Editing an antibody Fv against a bacterial cupin domain-containing protein

Target, a bacterial cupin domain-containing protein: MYKLINTQNTDPNSIKNALINEGYDDIYTWQDSPGTFYDWHTHPNYEIRWVYQGEVIIGIKDNNQQVMELNLKPGDRLEIPPNTLHYAKTKTGVKYICASK

Starting antibody Fv: VH: QVQLVESGGGVVRPGRSLRLSCAASGFTFGRPGMNWVRQAPGKGLEWVAYINNRVDQIYYRDSVKGRFTISRDDSKNTLYLQMNSLRTEDTAVYYCARTLRLIPPDGIIYGLLIVWGLGTTVTVSS VL: DIVMTQSPLSLSVTPGEPASISCRSSQSLVASNGISSLDWYLQKPGHSPQLLIYLVSNRLSGVPDRFSGSGSGTEYTLKISRVEAEDVGVYYCMQSLQGTYTFGQGTKLEIK

A model of the two together, with the target as the first chain:
Amino acid sequence: MYKLINTQNTDPNSIKNALINEGYDDIYTWQDSPGTFYDWHTHPNYEIRWVYQGEVIIGIKDNNQQVMELNLKPGDRLEIPPNTLHYAKTKTGVKYICASK
Amino acid sequence: QVQLVESGGGVVRPGRSLRLSCAASGFTFGRPGMNWVRQAPGKGLEWVAYINNRVDQIYYRDSVKGRFTISRDDSKNTLYLQMNSLRTEDTAVYYCARTLRLIPPDGIIYGLLIVWGLGTTVTVSS
Amino acid sequence: DIVMTQSPLSLSVTPGEPASISCRSSQSLVASNGISSLDWYLQKPGHSPQLLIYLVSNRLSGVPDRFSGSGSGTEYTLKISRVEAEDVGVYYCMQSLQGTYTFGQGTKLEIK
């Protein structure tokens, strides 16, 4: 089950520091230009998407296969379990700190 | 909680072999790169070897090349160090350590050693 | 291999006083993106090493703000503004620029 948390933390260095002690293997910065779209896909890893600038819409299937569209704004942290179908699109562009394990 | 526990240390004569193990728990072992780091009595830290998750990047310090072999068995959540042709200067506490990768936008990868084991002692003496 | 040289190798500090540890590399640690691949570790007596500061100046969560790192090129410094008893141990700089790790010799910090 995905988990969306409003952390109110929008500082990329503070976000990296918070993630370092949570047991992830990778922590990476990701930026998408306005109009970027990633069609439905999955990842085999547990993933974090933590927006610190801009906005992104994440379409995601819950445990009942219902599609939810989540609008992530600066400070929002989305936790995506392994093999969860999701898509991403941004009208304005987005910057986030990501982590995986 | 994330944990690394080394074993297999002991006292051996020069020229003999020893295999160290590092048992991992609390994380998906098959994902991170892993390291061995040693510390001779009264001396500083010395990196020994690295192995990545795909087992296609393996690095050794020069003084152990050809004698030591790092390996991993992801089905057993265990990292190994096979030490052959041991010398007295290999006497040390051996730690395993897990790499955390920081990947900035330019793709340059920084490896941090966040999680360390407790160490296992290897003594090589006649 | 990149050689890392620490100075001093030992220091004894009165509680509340500052401490400074320098680390010199045999070649620049600055990557093509301008970021230096230099970290600081502390090994407290009887314990495994722990990361304090990564990429020159970034304190790990839980590290007190009396610790600060600075430097570029071949010269790096760890400062402790007011040494406390819990700060005793051996401090190591470490470089990771070339895909292998090289530690400095260590600097032992003691309380007077």

Residues are numbered sequentially along each chain, not by an antibody convention. The site on the target combined a helix bearing Asn17, Ile20 and Asn21, a loop at Gly23 and Tyr24, and a strand from Asp25 to Thr29, with Asn45, Ser100 and Lys101 nearby. In the starting design, heavy-chain CDR-H3 paired with the strand through backbone hydrogen bonds, CDR-H1 reached its acidic end, and the light chain lay against the helix. All structures and binding effects described here were predicted by computation, and none was measured experimentally.

1. Heavy-chain Arg98Ile with light-chain Arg59Asn and Leu60Tyr lowered predicted affinity relative to the starting design. Heavy-chain Arg98 had only grazed target Gly23 to Asp25. In the light chain, the Arg59 backbone had hydrogen-bonded to target Asn17, and Leu60 had rested on target Ile20. The variant could not be placed reliably, so its contacts were unknown, and the start remained the running best.

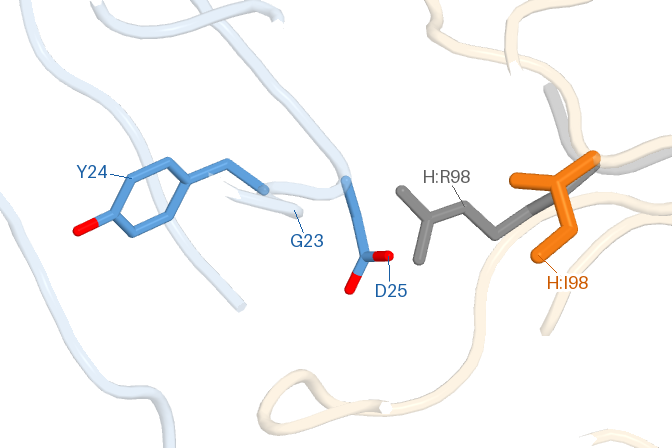
Heavy-chain Arg98Ile is overlaid on the earlier pose, with the old side chain gray, the new one orange, and target Gly23, Tyr24 and Asp25 blue. The close-ups each come from a single predicted structure, whose polar contacts are dashed; the text counts only contacts that most of the models share.

2. Heavy-chain Leu100Gln and Ile103Phe with light-chain Ser37Asn were predicted to impair binding greatly. Heavy-chain Leu100 had lain against target Ile20 and Asp25 to Ile27, and heavy-chain Ile103 against target Tyr28, while the serine had no lasting contact. No dependable complex emerged. A polar amide may have suited the two target isoleucines poorly, or the new ring may have crowded the paired strands.

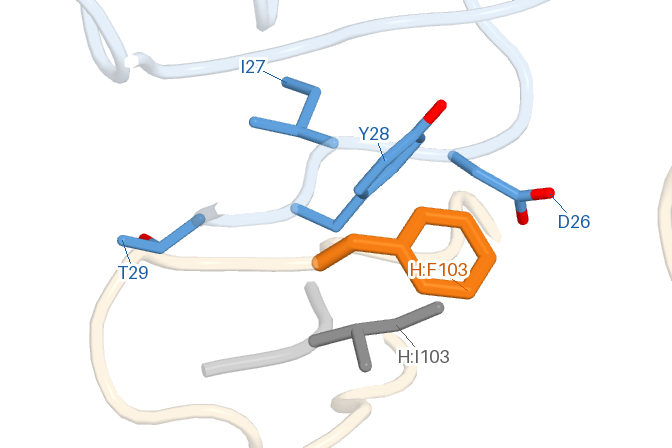
Heavy-chain Ile103Phe is overlaid on the earlier pose beside target Asp26 to Thr29.

3. With heavy-chain Leu102Glu, Pro105Glu and Tyr110Phe, predicted affinity was far lower. The leucine had covered target Ile27 and the proline had met target Thr29, whereas the tyrosine had no consistent partner. The new arrangement was uncertain, but a carboxylate beside nonpolar Ile27 was a plausible cost.

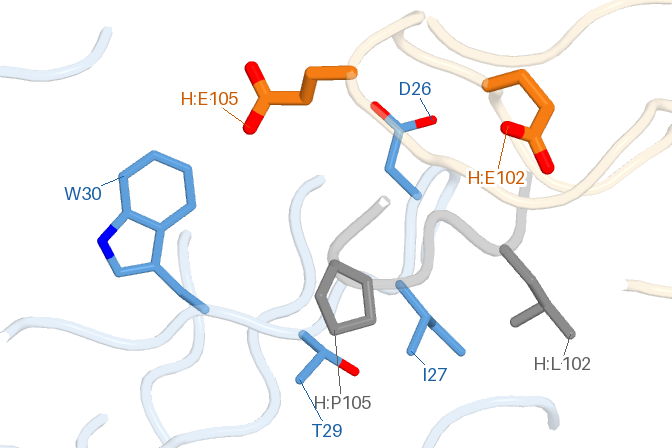
Heavy-chain Pro105Glu and Leu102Glu are superimposed on the earlier pose near target Ile27 and Thr29.

4. Heavy-chain Arg31His, Ile103Val and Pro105Glu were predicted to improve binding greatly, and this variant became the running best. The histidine gave up arginine's salt bridges to target Asp25 and Asp26, but hydrogen-bonded to Asp25 and Ser100 and stayed against Asn45 and Lys101. The valine preserved the backbone bonds to target Ile27 and Thr29, the glutamate still met Thr29, and light-chain Ser61 gained contact with target Asn21. No single edit could be credited, although acceptance of Pro105Glu here cast more suspicion on Leu102Glu in variant 3.

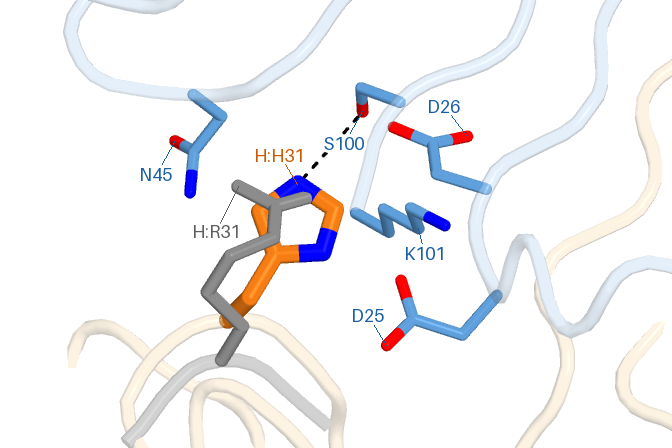
Heavy-chain Arg31His is shown with target Asp25, Asp26, Asn45, Ser100 and Lys101.

5. Adding heavy-chain Gly30Ser and Pro104Gly gave higher predicted affinity, and both were carried forward. Position 30 had no steady contact before or after, while position 104 went from brushing target Lys16 and Thr29 to brushing only Thr29. These contacts did not explain the gain, though glycine may have let the loop relax.

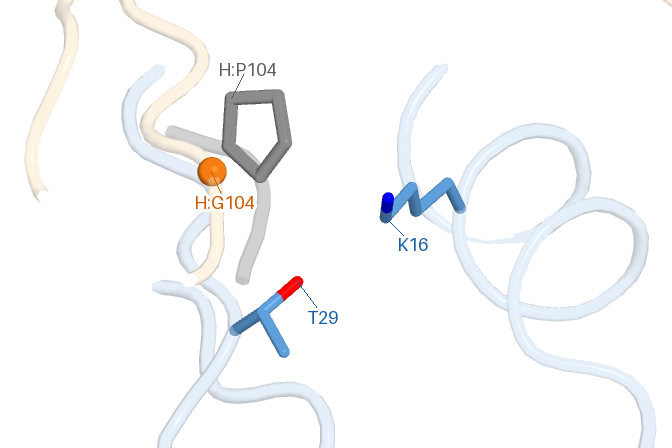
Heavy-chain Pro104Gly appears beside target Lys16 and Thr29.

6. Heavy-chain Leu102Glu, Val103Thr and Ile114Leu sharply lowered predicted affinity. The replaced residues had, respectively, covered target Ile27, leaned on Tyr28 and skimmed Ile20. No reliable structure resulted, but a second loss involving Leu102Glu suggested that this stretch of strand preferred nonpolar neighbours.

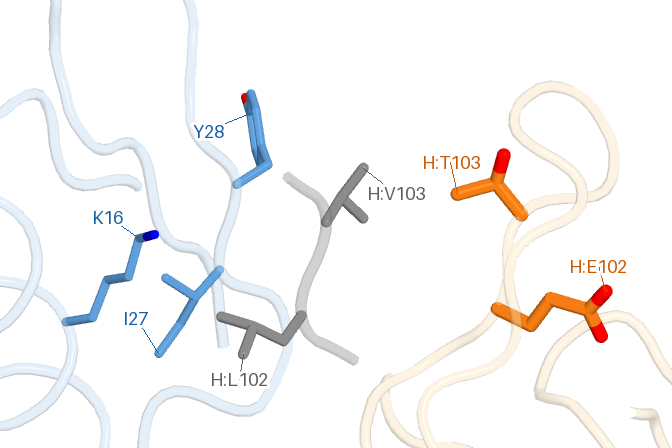
Heavy-chain Val103Thr and Leu102Glu are overlaid on the earlier pose with target Lys16, Ile27 and Tyr28.

7. Heavy-chain Val55Gly and Leu100Phe were predicted to impair binding severely. The valine had made no lasting target contact, while the leucine had sat among target Ile20, Asp25 and Ile27. Without a trustworthy placement, the effect of a larger ring could not be separated from a possible loosening of CDR-H2 by glycine.

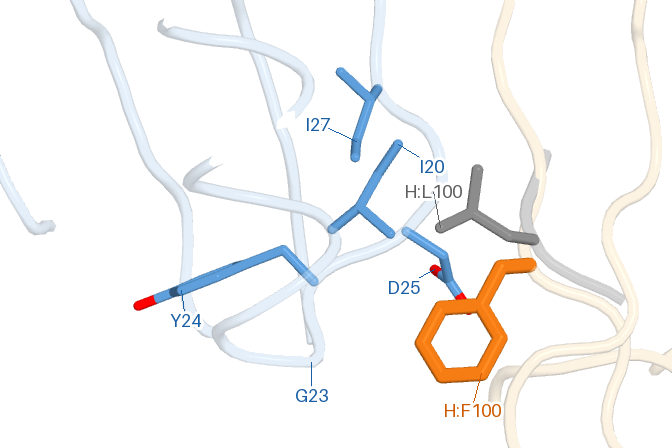
Heavy-chain Leu100Phe is shown near target Ile20, Asp25 and Ile27.

8. For heavy-chain Arg98Gln with light-chain Tyr54Asn and Ser61Arg, predicted affinity was much lower. In the running best, heavy-chain Arg98 hydrogen-bonded to the target Gly23 backbone. Light-chain Tyr54 bonded to target Asn17 and covered Ile20, and light-chain Ser61 met target Asn21. The variant had no clear binding mode, perhaps because the shorter side chains at 98 and 54 could not reach their partners.

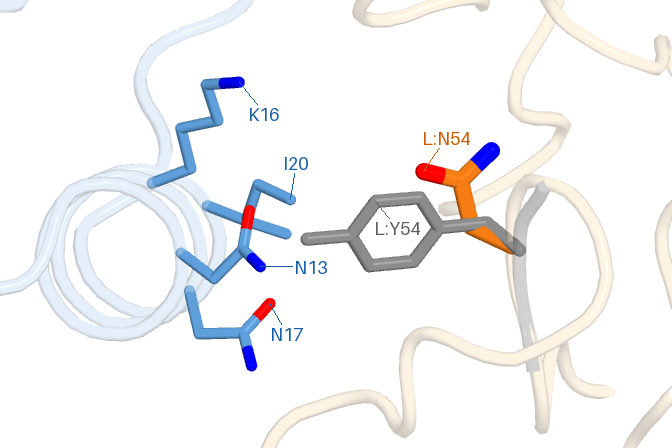
Light-chain Tyr54Asn is superimposed on the earlier pose beside target Asn13, Lys16, Asn17 and Ile20.

9. Heavy-chain Leu100Ile and Arg101Asn with light-chain Arg59Lys brought a large fall in predicted affinity. Heavy-chain Arg101 had formed backbone bonds to target Asp25 and Ile27 and a salt bridge to Asp26. The new contacts were unresolved, but neutral asparagine could not supply that charge pair. The other edits, at residues facing target Ile20 and Asn17, may also have contributed.

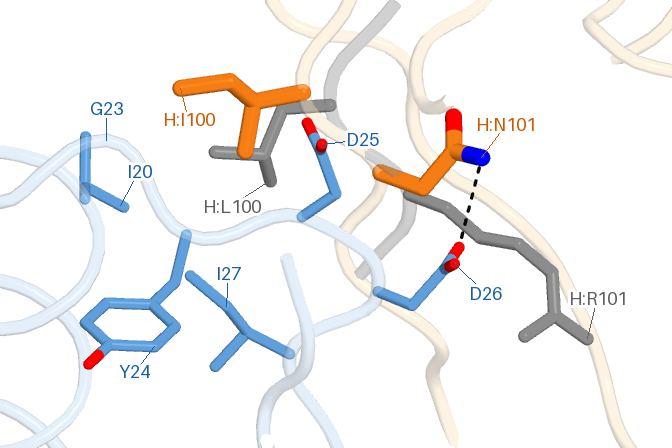
Heavy-chain Arg101Asn and Leu100Ile appear with target Ile20 and Gly23 to Ile27.

10. Heavy-chain Pro32Leu with light-chain Tyr54Phe and Ser61Tyr was predicted to impair binding greatly. Phenylalanine lacked the hydroxyl available for bonding to target Asn17, and the other edits enlarged residues that had sat against target Asp25 and Asn21. Lost bonding and crowding were both possible, with no dependable structure to distinguish them.

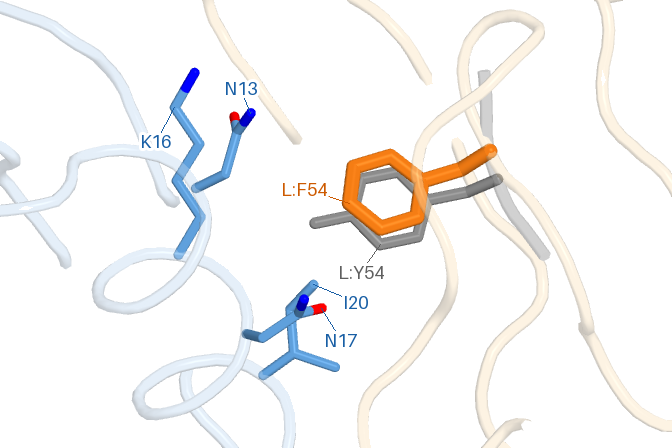
Light-chain Tyr54Phe is shown with target Asn13, Lys16, Asn17 and Ile20.

11. Heavy-chain Arg101Gly and Ile114Leu with light-chain Arg59Lys left predicted affinity far lower. The complex was again uncertain. Glycine removed the side chain paired with target Asp26 and may have loosened the strand pairing. This echoed variant 9, but both variants also carried Arg59Lys, so the role of heavy-chain Arg101 was not isolated.

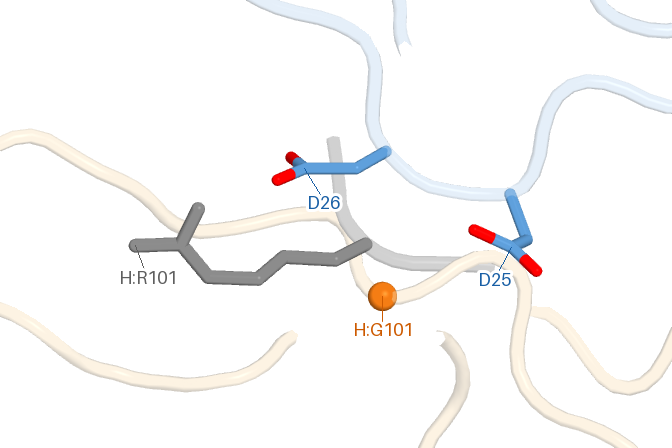
Heavy-chain Arg101Gly is overlaid on the earlier pose next to target Asp25 and Asp26.

12. With heavy-chain Thr99Asn and Leu100His, predicted affinity dropped steeply. Position 99 only grazed target Asp25 before and after. The histidine met target Gly23 and Asp25 and hydrogen-bonded to the Tyr24 backbone, but lost leucine's contacts with Ile20 and Ile27. The new bond apparently did not repay the lost hydrophobic packing.

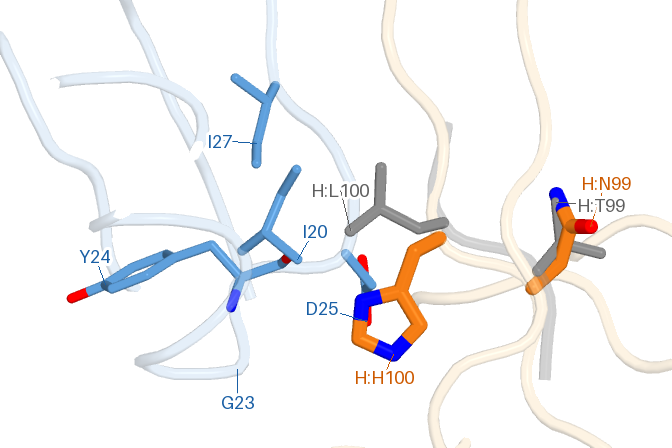
Heavy-chain Leu100His and Thr99Asn are shown with target Ile20, Gly23, Tyr24, Asp25 and Ile27.

13. Heavy-chain Leu100Phe, Tyr110Phe and Gly111Arg were predicted to improve binding, giving a new running best. Heavy-chain Phe100 kept contact with target Ile20 and Asp25, gave up Ile27, and spread onto Gly23 and Tyr24. Heavy-chain Arg98 gained a salt bridge to target Asp25, while heavy-chain His31 lost its packing there but kept its hydrogen bond. Positions 110 and 111 made no steady contact, though indirect effects remained possible. The loss in variant 7 therefore probably reflected Val55Gly or the different loop context.

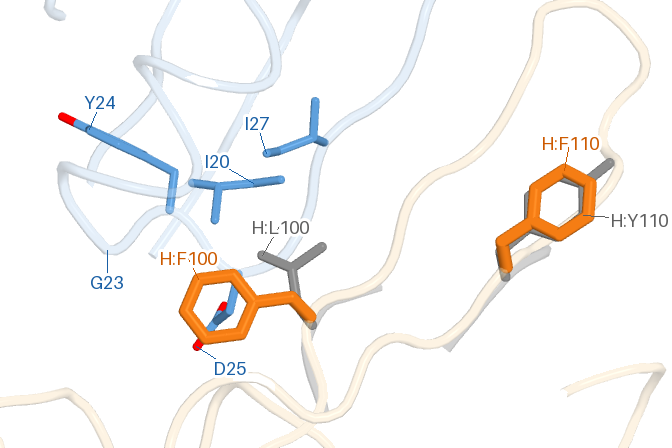
Heavy-chain Leu100Phe and Tyr110Phe appear with target Ile20, Gly23, Tyr24, Asp25 and Ile27.

14. Heavy-chain Phe100Trp and Glu105Leu with light-chain Tyr54His gave much lower predicted affinity. Both replaced rings had rested on target Ile20, and the glutamate on target Thr29. No convincing placement was found. Tryptophan may have been too bulky, or histidine too small and polar to cover the helix.

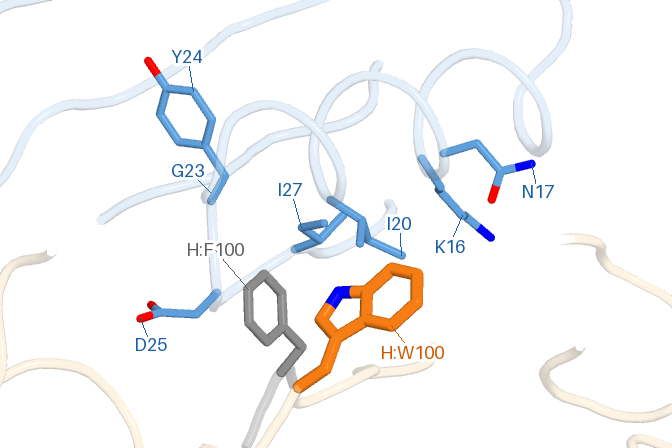
Heavy-chain Phe100Trp is superimposed on the earlier pose near target Ile20, Gly23 to Asp25, and Ile27.

15. Heavy-chain Arg98Tyr and Phe100Tyr were predicted to impair binding severely. The first removed the arginine that had engaged the target Gly23 backbone and Asp25 carboxylate. The second added a hydroxyl to a ring seated against target Ile20 and the adjoining loop. Either could have been costly, and the new geometry was unresolved.

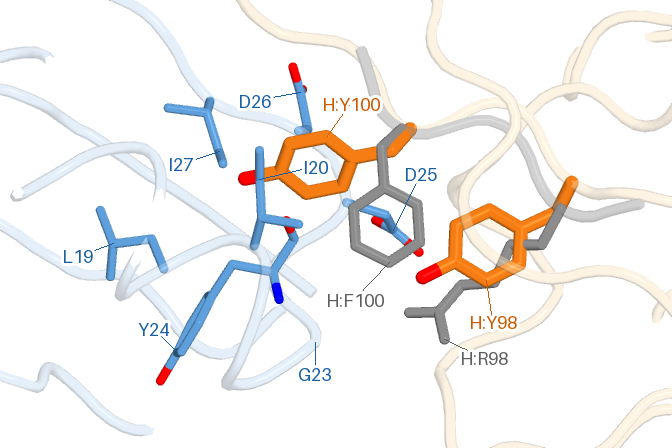
Heavy-chain Phe100Tyr and Arg98Tyr are overlaid on the earlier pose with target Ile20 and Gly23 to Ile27.

16. After heavy-chain Thr99Leu and Leu102Phe with light-chain Tyr54Trp, predicted affinity was lower. Heavy-chain Leu99 merely brushed target Asp25, as threonine had, and heavy-chain Phe102 kept target Ile27 while adding Ile20. The tryptophan retained target Ile20, reached Lys16 and Asn17, and hydrogen-bonded to Asn17. These broader contacts did not account for the decline.

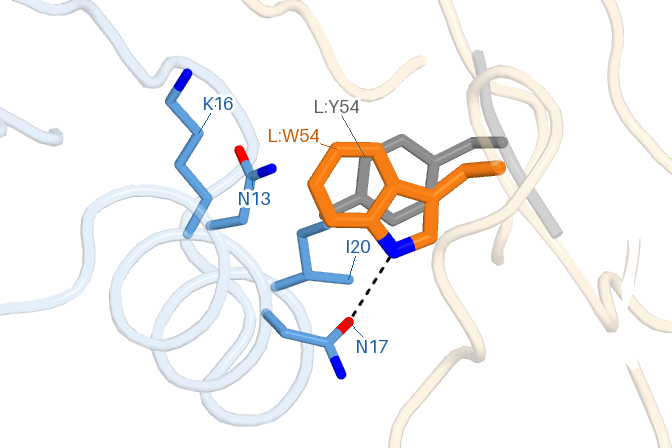
Light-chain Tyr54Trp is shown beside target Asn13, Lys16, Asn17 and Ile20.

17. Heavy-chain His31Gln and Thr99Arg made predicted affinity far lower. The histidine had hydrogen-bonded to target Asp25 and Ser100 and lain against Asn45 and Lys101, while the threonine had scarcely reached Asp25. The variant could not be positioned reliably. Glutamine may have lacked the ring's fit, or arginine may have disturbed the base of CDR-H3.

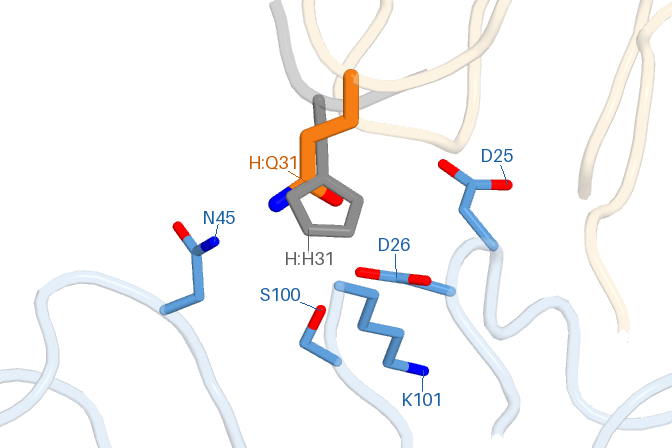
Heavy-chain His31Gln appears with target Asp25, Asp26, Asn45, Ser100 and Lys101.

Variant 13 was the best overall, with a confidently modelled interface and far higher predicted affinity than the start. It carried heavy-chain Gly30Ser, Arg31His, Leu100Phe, Ile103Val, Pro104Gly, Pro105Glu, Tyr110Phe and Gly111Arg, with the light chain unchanged.

Final design: VH: QVQLVESGGGVVRPGRSLRLSCAASGFTFSHPGMNWVRQAPGKGLEWVAYINNRVDQIYYRDSVKGRFTISRDDSKNTLYLQMNSLRTEDTAVYYCARTFRLVGEDGIIFRLLIVWGLGTTVTVSS VL: DIVMTQSPLSLSVTPGEPASISCRSSQSLVASNGISSLDWYLQKPGHSPQLLIYLVSNRLSGVPDRFSGSGSGTEYTLKISRVEAEDVGVYYCMQSLQGTYTFGQGTKLEIK

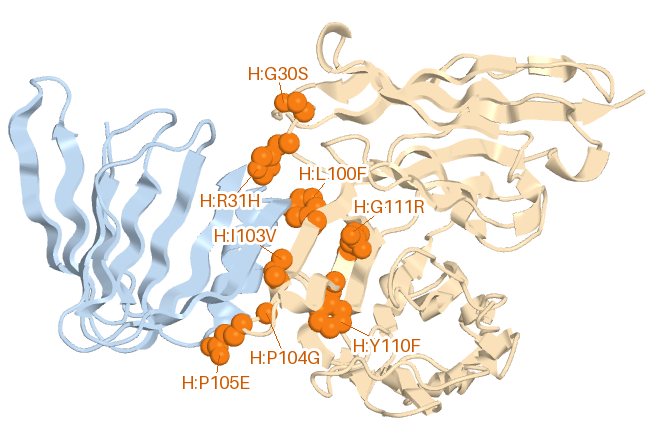
The whole final complex shows the target in pale blue, the binder in pale orange, and side chains that differ from the start as orange spheres.

Because edits always came in groups, preferences at single positions remained inferences. The predictions favored a CDR-H3 paired with the target strand through the backbones of heavy-chain positions 101 and 103, supported by nonpolar side chains: phenylalanine or leucine at 100 against target Ile20, leucine at 102 against target Ile27, and valine or isoleucine at 103 against target Tyr28. Around target Asp25 and Asp26, they favored heavy-chain Arg98 and Arg101 for salt bridges and His31 for hydrogen bonding, with Pro32 retained alongside. Along the helix, they favored keeping light-chain Tyr54, Arg59 and Ser61.

The predictions disfavored variants with polar residues or rings larger than phenylalanine at heavy-chain 100, glutamate at heavy-chain 102, loss of either salt-bridging arginine, or replacement of light-chain Tyr54. Extra contacts alone did not ensure higher predicted affinity.